# A minibinder against the strand edge and loops of a glutamine amidohydrolase

The surface covered by this binder consisted of a β-strand, the loops around it and parts of several helices, with a mixture of aromatic, polar and charged side chains. It belonged to protein N-terminal glutamine amidohydrolase from Cyclophyllidea, and the binder was a 63-residue miniprotein. All structures and binding outcomes described here came from computation, not from experiment.

Target sequence: MNLSRDDCIYTSHYCEENVYKLVETLKLGDSPTEVYAVFISNRSKKVPLFFQKSGHPPEGLVVWFDRTFWVYDLDTTLEFPCEVTRYWSKAIRPNSVFGQDFERYFRVVDGSMYLRHFASNRSHMHNVEGWLAPPPTYGAISTPETTHNLPRYIDFPLPTECLDSCVDEQLKLLPFGLVLTENAFYSFFTTNY

Starting binder sequence: VDEEEEEVMVPPDDPEEIYTYETVDADGDVYHVTMELLEELNVPSSFGLSPYRYRLIRVRLPR

The predicted pose of the binder on its target:
């Protein structure tokens, strides 16, 4: 896959839609591979992330391509795509680097489930004075069931600490994926194929 | 090296000017960590939080 950052559909401050369009592009490209939307957050929303572009940092939303190979982070100052172990060691780092309030958790959403279920009416970016940032030029993403479910993706309840042996099949059935601890997530992307 | 200094982006819900804490790595070494607020970016995000840039200083403590 030879996708450059400049070829991606990108609207500053709308990371969840940028990732949606990126997942859409990656799944239509070459032969299907495993594609995941990964939300990096916690209950306190204190989410340290290194190597982020100034002024437009997302709240830790990236695309995990082919599980163990590549991370597509549209807002990183690292390369695009970035090799998974490099992105982990440079941009994320172990939670042991940070205090307990900064522990990150990882919501892993199957790419097809994200495309099928994600919806945003962009209400969180609009107030009485107008748009907080200019919205994407394409129409809002909706589904037959809802016009807005972004809060379901960014609410981080207590995470799963241990992966089930059938996690891959589970993810294909979960519209909002699984929230994983650091150890579970590390196991998820370090498993050899 | 006893001290490391870096910059990190954090979108905190309720930012403090300084965070201090201790951590322990896998080898059992204890670190004193300070995160000092450098800049309030005042930019919107889809999650509704403004990101903050912090200086992270990590000092290994003697045993």
């Amino acid at each position: 896959m030879n996708l450059s950052r400049d070829d991606c559909i990108y609207t500053s401050h709308y990371c969840e839609e940028n990732v949606y369009k990126l997942v859409e592009t990656l799944k239509l490209g070459d032969s299907p591979t495993e594609v995941y939307a990964v939300f990096i957050s916690n209950r306190s929303k204190k989410v340290p992330l290194f190597f982020q572009k100034s002024g437009h940092p997302p709240e830790g939303l990236v695309v995990w391509f082919d599980r163990t190979f590549w991370v597509y982070d549209l807002d990183t100052t690292l390369e695009f795509p970035c090799e998974v172990t490099r992105y982990w060691s440079k941009a994320i780092r172990p939670n042991s680097v940070f205090g307990q309030d900064f522990e990150r958790y990882f919501r892993v959403v199957d790419g097809s489930m994200y495309l099928r279920h994600f919806a945003s009416n962009r209400s969180h970016m609009h107030n009485v004075e107008g748009w907080l940032a200019p919205p994407p030029t394409y129409g809002a993403i909706s589904t037959p069931e809802t016009t807005h479910n972004l809060p379901r993706y960014i609410d981080f309840p207590l995470p799963t600490e241990c992966l089930d042996s059938c996690v891959d099949e589970q993810l294909k059935l979960l519209p909002f994926g699984l929230v994983l601890t650091e150890n579970a997530f590390y196991s998820f992307f370090t498993t050899n194929y | 090296v006893d001290e490391e200094e870096e910059e990190v982006m954090v979108p905190p819900d309720d930012p403090e000017e300084i965070y201090t804490y201790e951590t322990v790595d896998a080898d059992g070494d204890v670190y004193h960590v300070t995160m000092e607020l450098l800049e309030e970016l005042n930019v919107p995000s889809s999650f509704g939080l403004s990101p903050y840039r912090y200086r992270l200083i990590r000092v290994r403590l003697p045993r």

Each candidate carried one mutation in the binder and was compared with the parent sequence, meaning the best design up to that point. The starting design could not be placed on the target with confidence.

## The binder's fourth strand

The first candidate, L56F, was predicted to boost binding. With leucine there had been no reliable binding mode, but now the binder settled with Phe56 against the target's Phe50, Val97 and Phe98. A broad aromatic ring probably filled this hydrophobic patch more completely than leucine could. This candidate became the parent sequence.

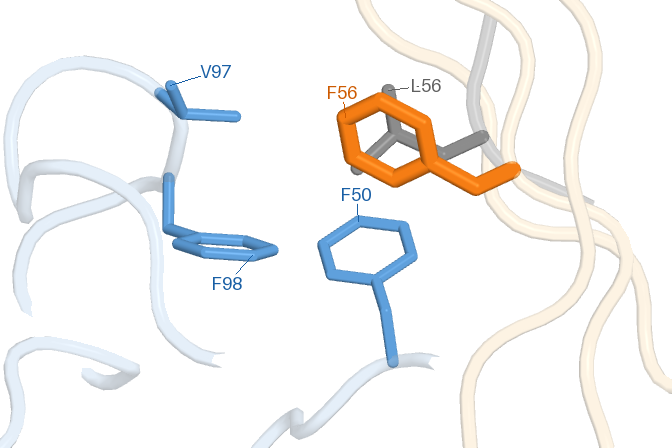
L56F beside target Phe50, Val97 and Phe98, with the old side chain in gray, the new one in orange and target residues in blue, as in all the close-ups. Throughout, dashed lines are the polar contacts of just the one model drawn; some don't hold up in repeat predictions, and the text doesn't count them.

F56I, at the same position, ranked worse. The ring's contacts with target Phe50, Val97 and Phe98 gave way to an uncertain placement of the whole binder. Since leucine and isoleucine both had this result, hydrophobicity alone seemed insufficient, and the size or flatness of the ring probably mattered. Phe56 stayed.

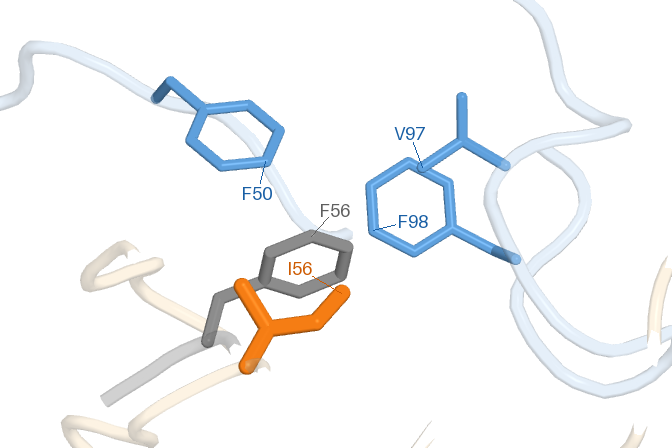
F56I with target Phe50, Val97 and Phe98.

With R58E, two residues along the strand, predicted binding was reduced. Binder Arg58 had only grazed target Val97, yet with glutamate the model no longer found a dependable orientation. So faint a contact did not explain the result, although reversing a charge on an already acidic binder may have contributed. Arginine was retained.

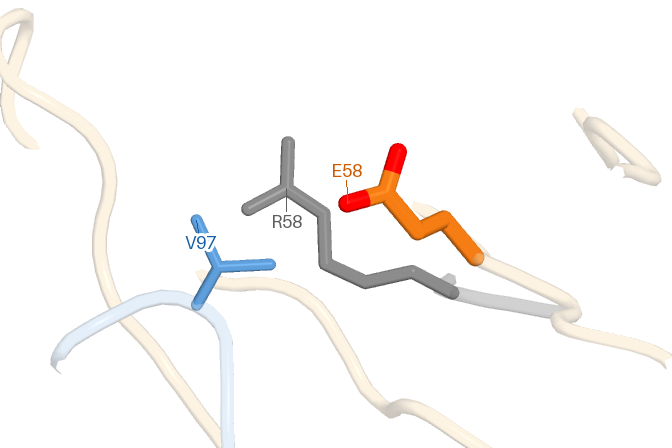
R58E near target Val97.

## The binder loop around Ser45

S45N left predicted binding unchanged. Binder Ser45 had both rested against target Glu59 and hydrogen bonded to it, whereas asparagine kept only the packing. That hydrogen bond was apparently worth little, as is common when water can take the place of either partner. The parent sequence kept its serine.

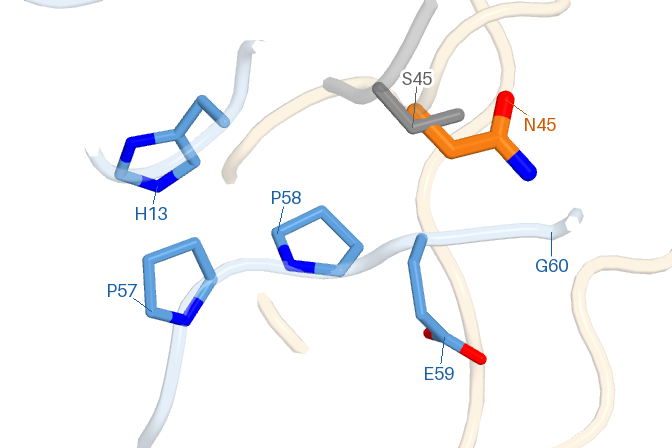
S45N among target His13, Pro57, Pro58, Glu59 and Gly60.

## Where the first strand met the target

The P11Y candidate ranked better. Binder Pro11 had simply leaned on target Val47. Tyr11 kept that contact, formed a backbone-to-backbone hydrogen bond with Val47, and reached the target loop at His56, Pro57 and Pro58, where it also hydrogen bonded to the His56 backbone. Elsewhere, binder Asp13 gained a backbone hydrogen bond with target Lys45 and binder Pro51 met target Gly55, while binder Pro12 drew back from target Lys46.

Proline has no amide hydrogen to donate, so replacing it probably allowed fuller pairing between the strands, and aromatic rings pack well against prolines such as those in the target loop. This one substitution could not separate the backbone effect from that of the ring. It was carried forward.

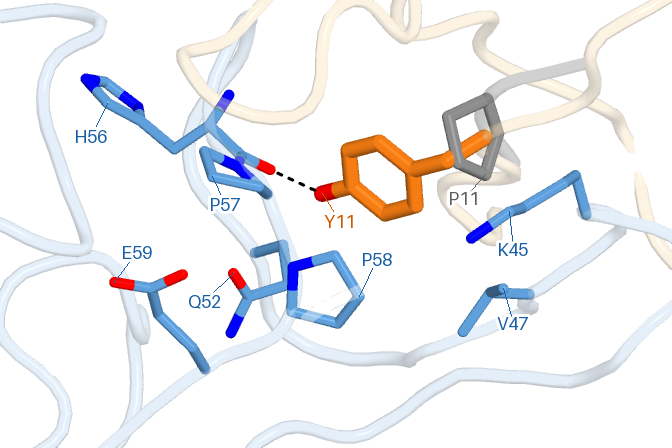
P11Y with target Lys45, Val47, Gln52, His56, Pro57, Pro58 and Glu59.

Next door, P12S was predicted to boost binding by a large margin. Binder Pro12 had made only glancing contact with target Lys45 and Lys46, while Ser12 hydrogen bonded to the Lys45 backbone. Binder Tyr11 also gained a hydrogen bond to target Gln52, and the backbone bond between binder Asp13 and target Lys45 disappeared. A small, polar residue free of proline's rigidity may have let the end of the strand seat more comfortably. The parent sequence now carried L56F, P11Y and P12S.

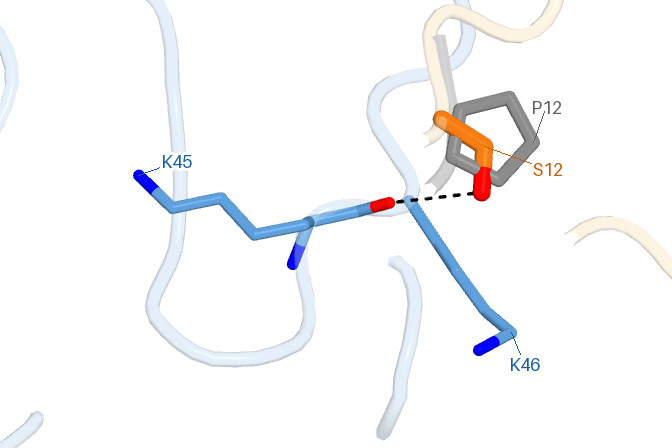
P12S beside target Lys45 and Lys46.

## Binder loops and the rim of the interface

S46A ranked about level with the parent sequence. Binder Ser46 had hydrogen bonded to target Glu16 and, through its backbone, to target His124, against which it also packed. Alanine preserved only the packing, while binder Arg53 picked up a hydrogen bond to the backbone of target Lys53. Either the serine's bonds contributed little or the new one offset their loss. The mutation was not adopted.

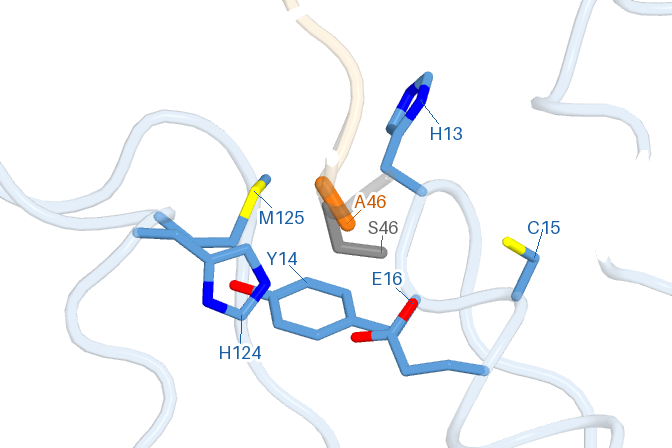
S46A among target His13, Tyr14, Cys15, Glu16, His124 and Met125.

For N42D, predicted binding was unchanged. Neither asparagine nor aspartate at this binder loop position made lasting contact with the target, so the added charge presumably had nothing to engage. Asn42 remained.

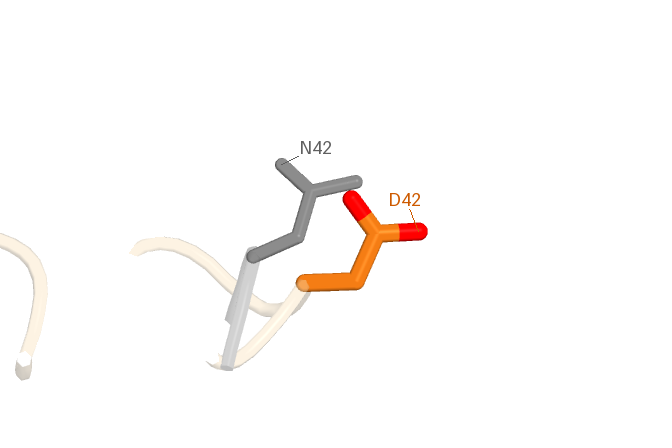
N42D, with no target residue close enough to be drawn.

A26E, in another binder loop, made no appreciable difference to the ranking. Both side chains stayed clear of the target, which was consistent with a position that tolerated a longer, charged residue without benefiting from it. Alanine was kept.

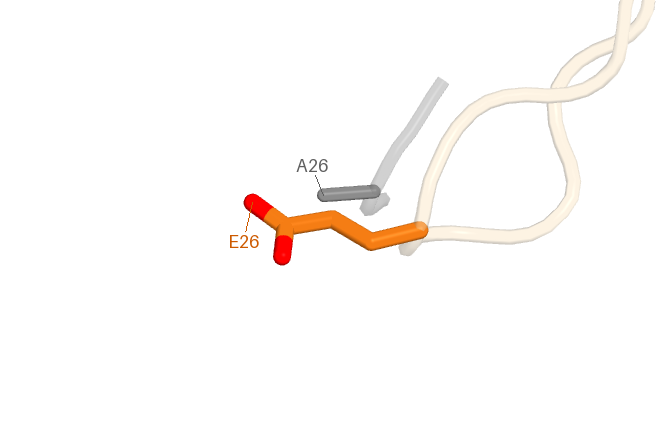
A26E, with no target residue near enough to show.

R53K, on the fourth strand, also ranked alongside the parent sequence. Binder Arg53 had no persistent partner, and lysine merely brushed target Ser54. The backbone hydrogen bond from binder Ser46 to target His124 dropped out at no evident cost. This exchange of one positive side chain for another was not carried forward.

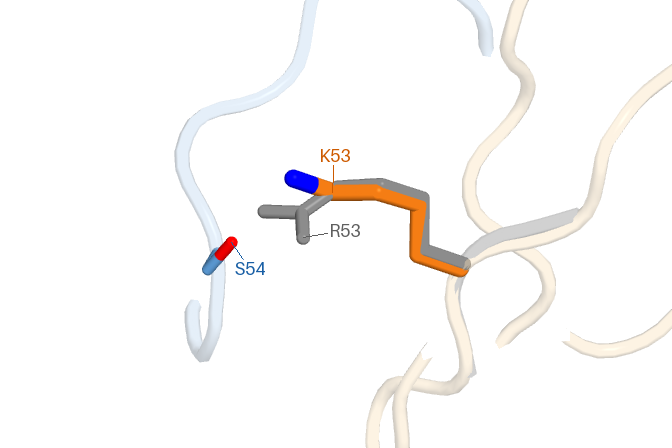
R53K near target Ser54.

## Along the first strand and its adjoining loop

Predicted binding held steady with V10I. Both valine and isoleucine packed against target Lys46 and Pro48, so the extra carbon found no new partner. Binder Tyr11 lost its packing and hydrogen bond with target His56, and binder Ser46 again lost its backbone bond to target His124, suggesting that these contacts were not essential. Val10 stayed in the parent sequence.

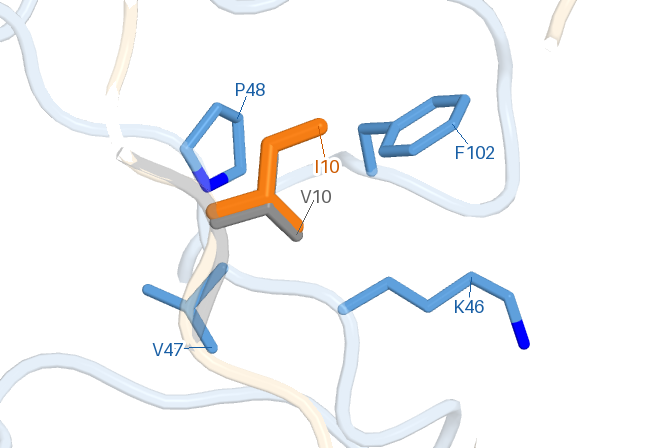
V10I with target Lys46, Val47, Pro48 and Phe102.

E7D neither raised nor lowered the ranking appreciably. Glutamate and aspartate each had only marginal contact with target Phe50, so shortening the side chain while keeping its charge changed little at the interface. Glu7 was retained.

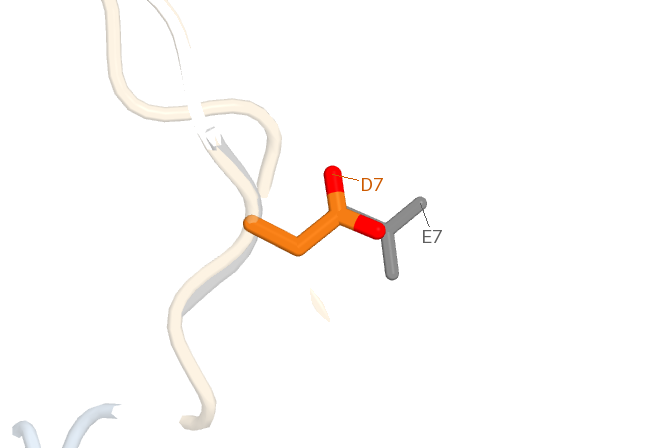
E7D, with no target residue within drawing range.

The charge reversal D14R left predicted binding about where it had been. Binder Asp14, in the loop after the strand, had skimmed target Lys46, and arginine made no sustained contact. Binder Pro51 also slipped off target Gly55. The nearby lysine apparently did not require an acidic partner here, but arginine offered no advantage and was set aside.

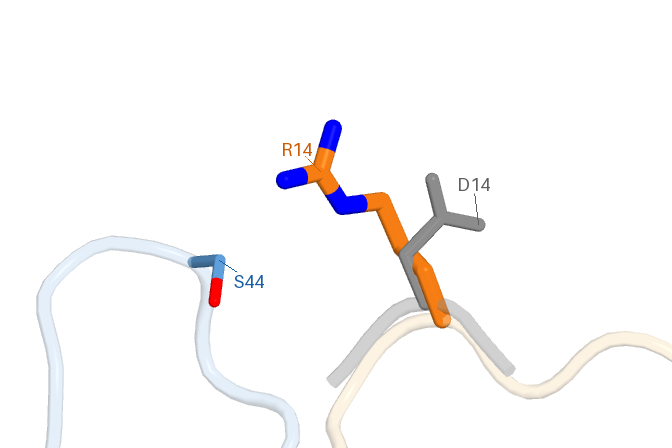
D14R near target Ser44.

M9F ranked much the same as the parent sequence. Both residues formed a backbone hydrogen bond with target Leu49 and packed against target Gln52, and phenylalanine also reached target Lys53 and Ser54. Those polar loop residues probably offered little reward for a hydrophobic ring, unlike the patch beneath binder Phe56. Methionine remained.

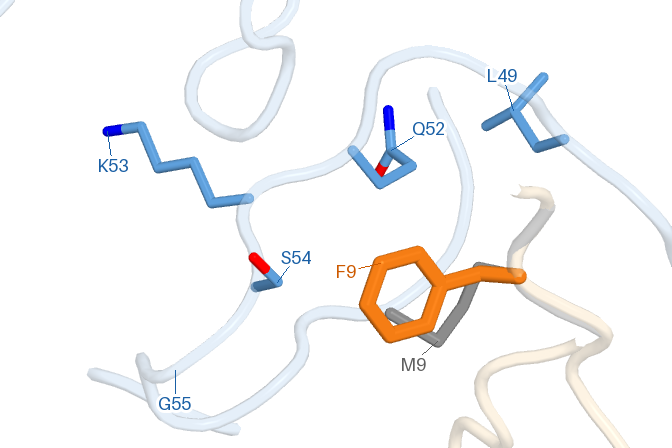
M9F with target Leu49, Gln52, Lys53, Ser54 and Gly55.

V8Y was predicted to diminish binding sharply. Binder Val8 had nestled against target Pro48, Leu49 and Phe50. Tyrosine kept Pro48 and Phe50 but traded Leu49 for target Phe98, which lost its contact with binder Thr23. Binder Tyr11 also gave up its hydrogen bond to target His56, and binder Pro51 left target Gly55.

Those last two contacts had vanished without penalty in earlier candidates. The likelier cause was therefore local, with a bulky, hydroxyl-bearing ring crowding a space that suited valine and displacing Thr23. Val8 was kept.

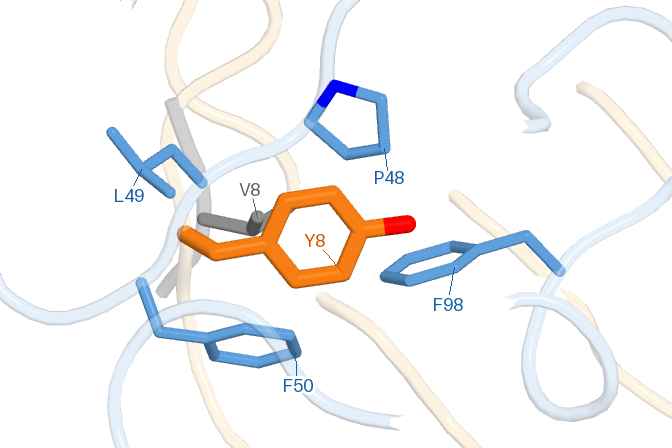
V8Y against target Pro48, Leu49, Phe50 and Phe98.

## The binder loop beside target Lys45

With L49I, predicted binding was unchanged. Leucine and isoleucine at this binder position both lay against target Lys45, whose long aliphatic stem could presumably accommodate either shape. The backbone bond from binder Ser46 to target His124 was lost once more. The parent sequence kept leucine.

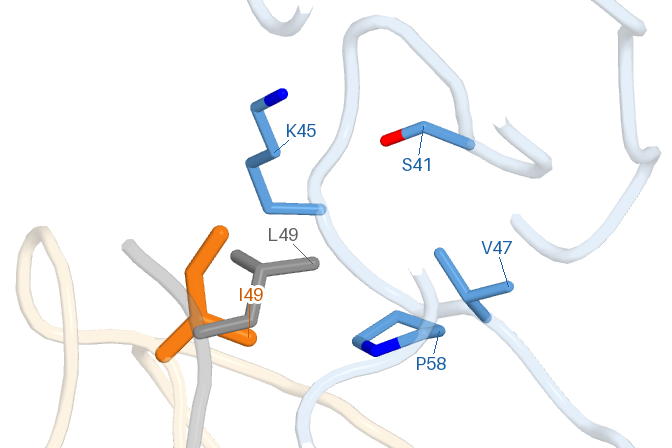
L49I with target Ser41, Lys45, Val47 and Pro58.

## The assembled interface

The best design overall combined L56F, P11Y and P12S. It ranked far better than the starting design, and its interface was predicted with confidence.

Final binder sequence: VDEEEEEVMVYSDDPEEIYTYETVDADGDVYHVTMELLEELNVPSSFGLSPYRYRFIRVRLPR

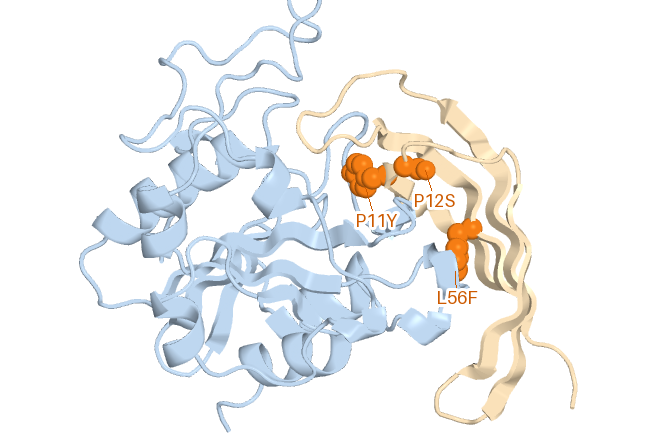
The whole final complex, with the target in pale blue, the binder in pale orange and the side chains that differed from the start as orange spheres.

Several positions that were never mutated also lined the modelled interface. Binder Tyr19, Tyr21, Thr23 and Met35 together covered target Phe98 and Phe102, and binder Glu6 formed a salt bridge with target Arg93. Binder Phe47 packed against target Phe39 and Ile154, and binder Pro44 against target Met125 and Leu132. Their individual importance went untested.

## What this target wanted from a binder

The predictions favored a binder strand paired with the target backbone at Val47 and Leu49, together with an aromatic ring on the patch formed by target Phe50, Val97 and Phe98. Along that strand they favored compact valine at position 8, tyrosine at 11 to reach the target's proline-containing loop, and serine at 12 to hydrogen bond to the backbone of target Lys45. Phenylalanine at binder position 56 supplied the ring for the patch, and arginine was preferred to glutamate at 58 for reasons that remained unclear.

They argued against proline at binder positions 11 and 12, leucine or isoleucine at 56, and a residue as bulky as tyrosine at 8. The substitutions tried in the binder's loops and at positions 7, 9, 10 and 53 were tolerated but brought no predicted gain.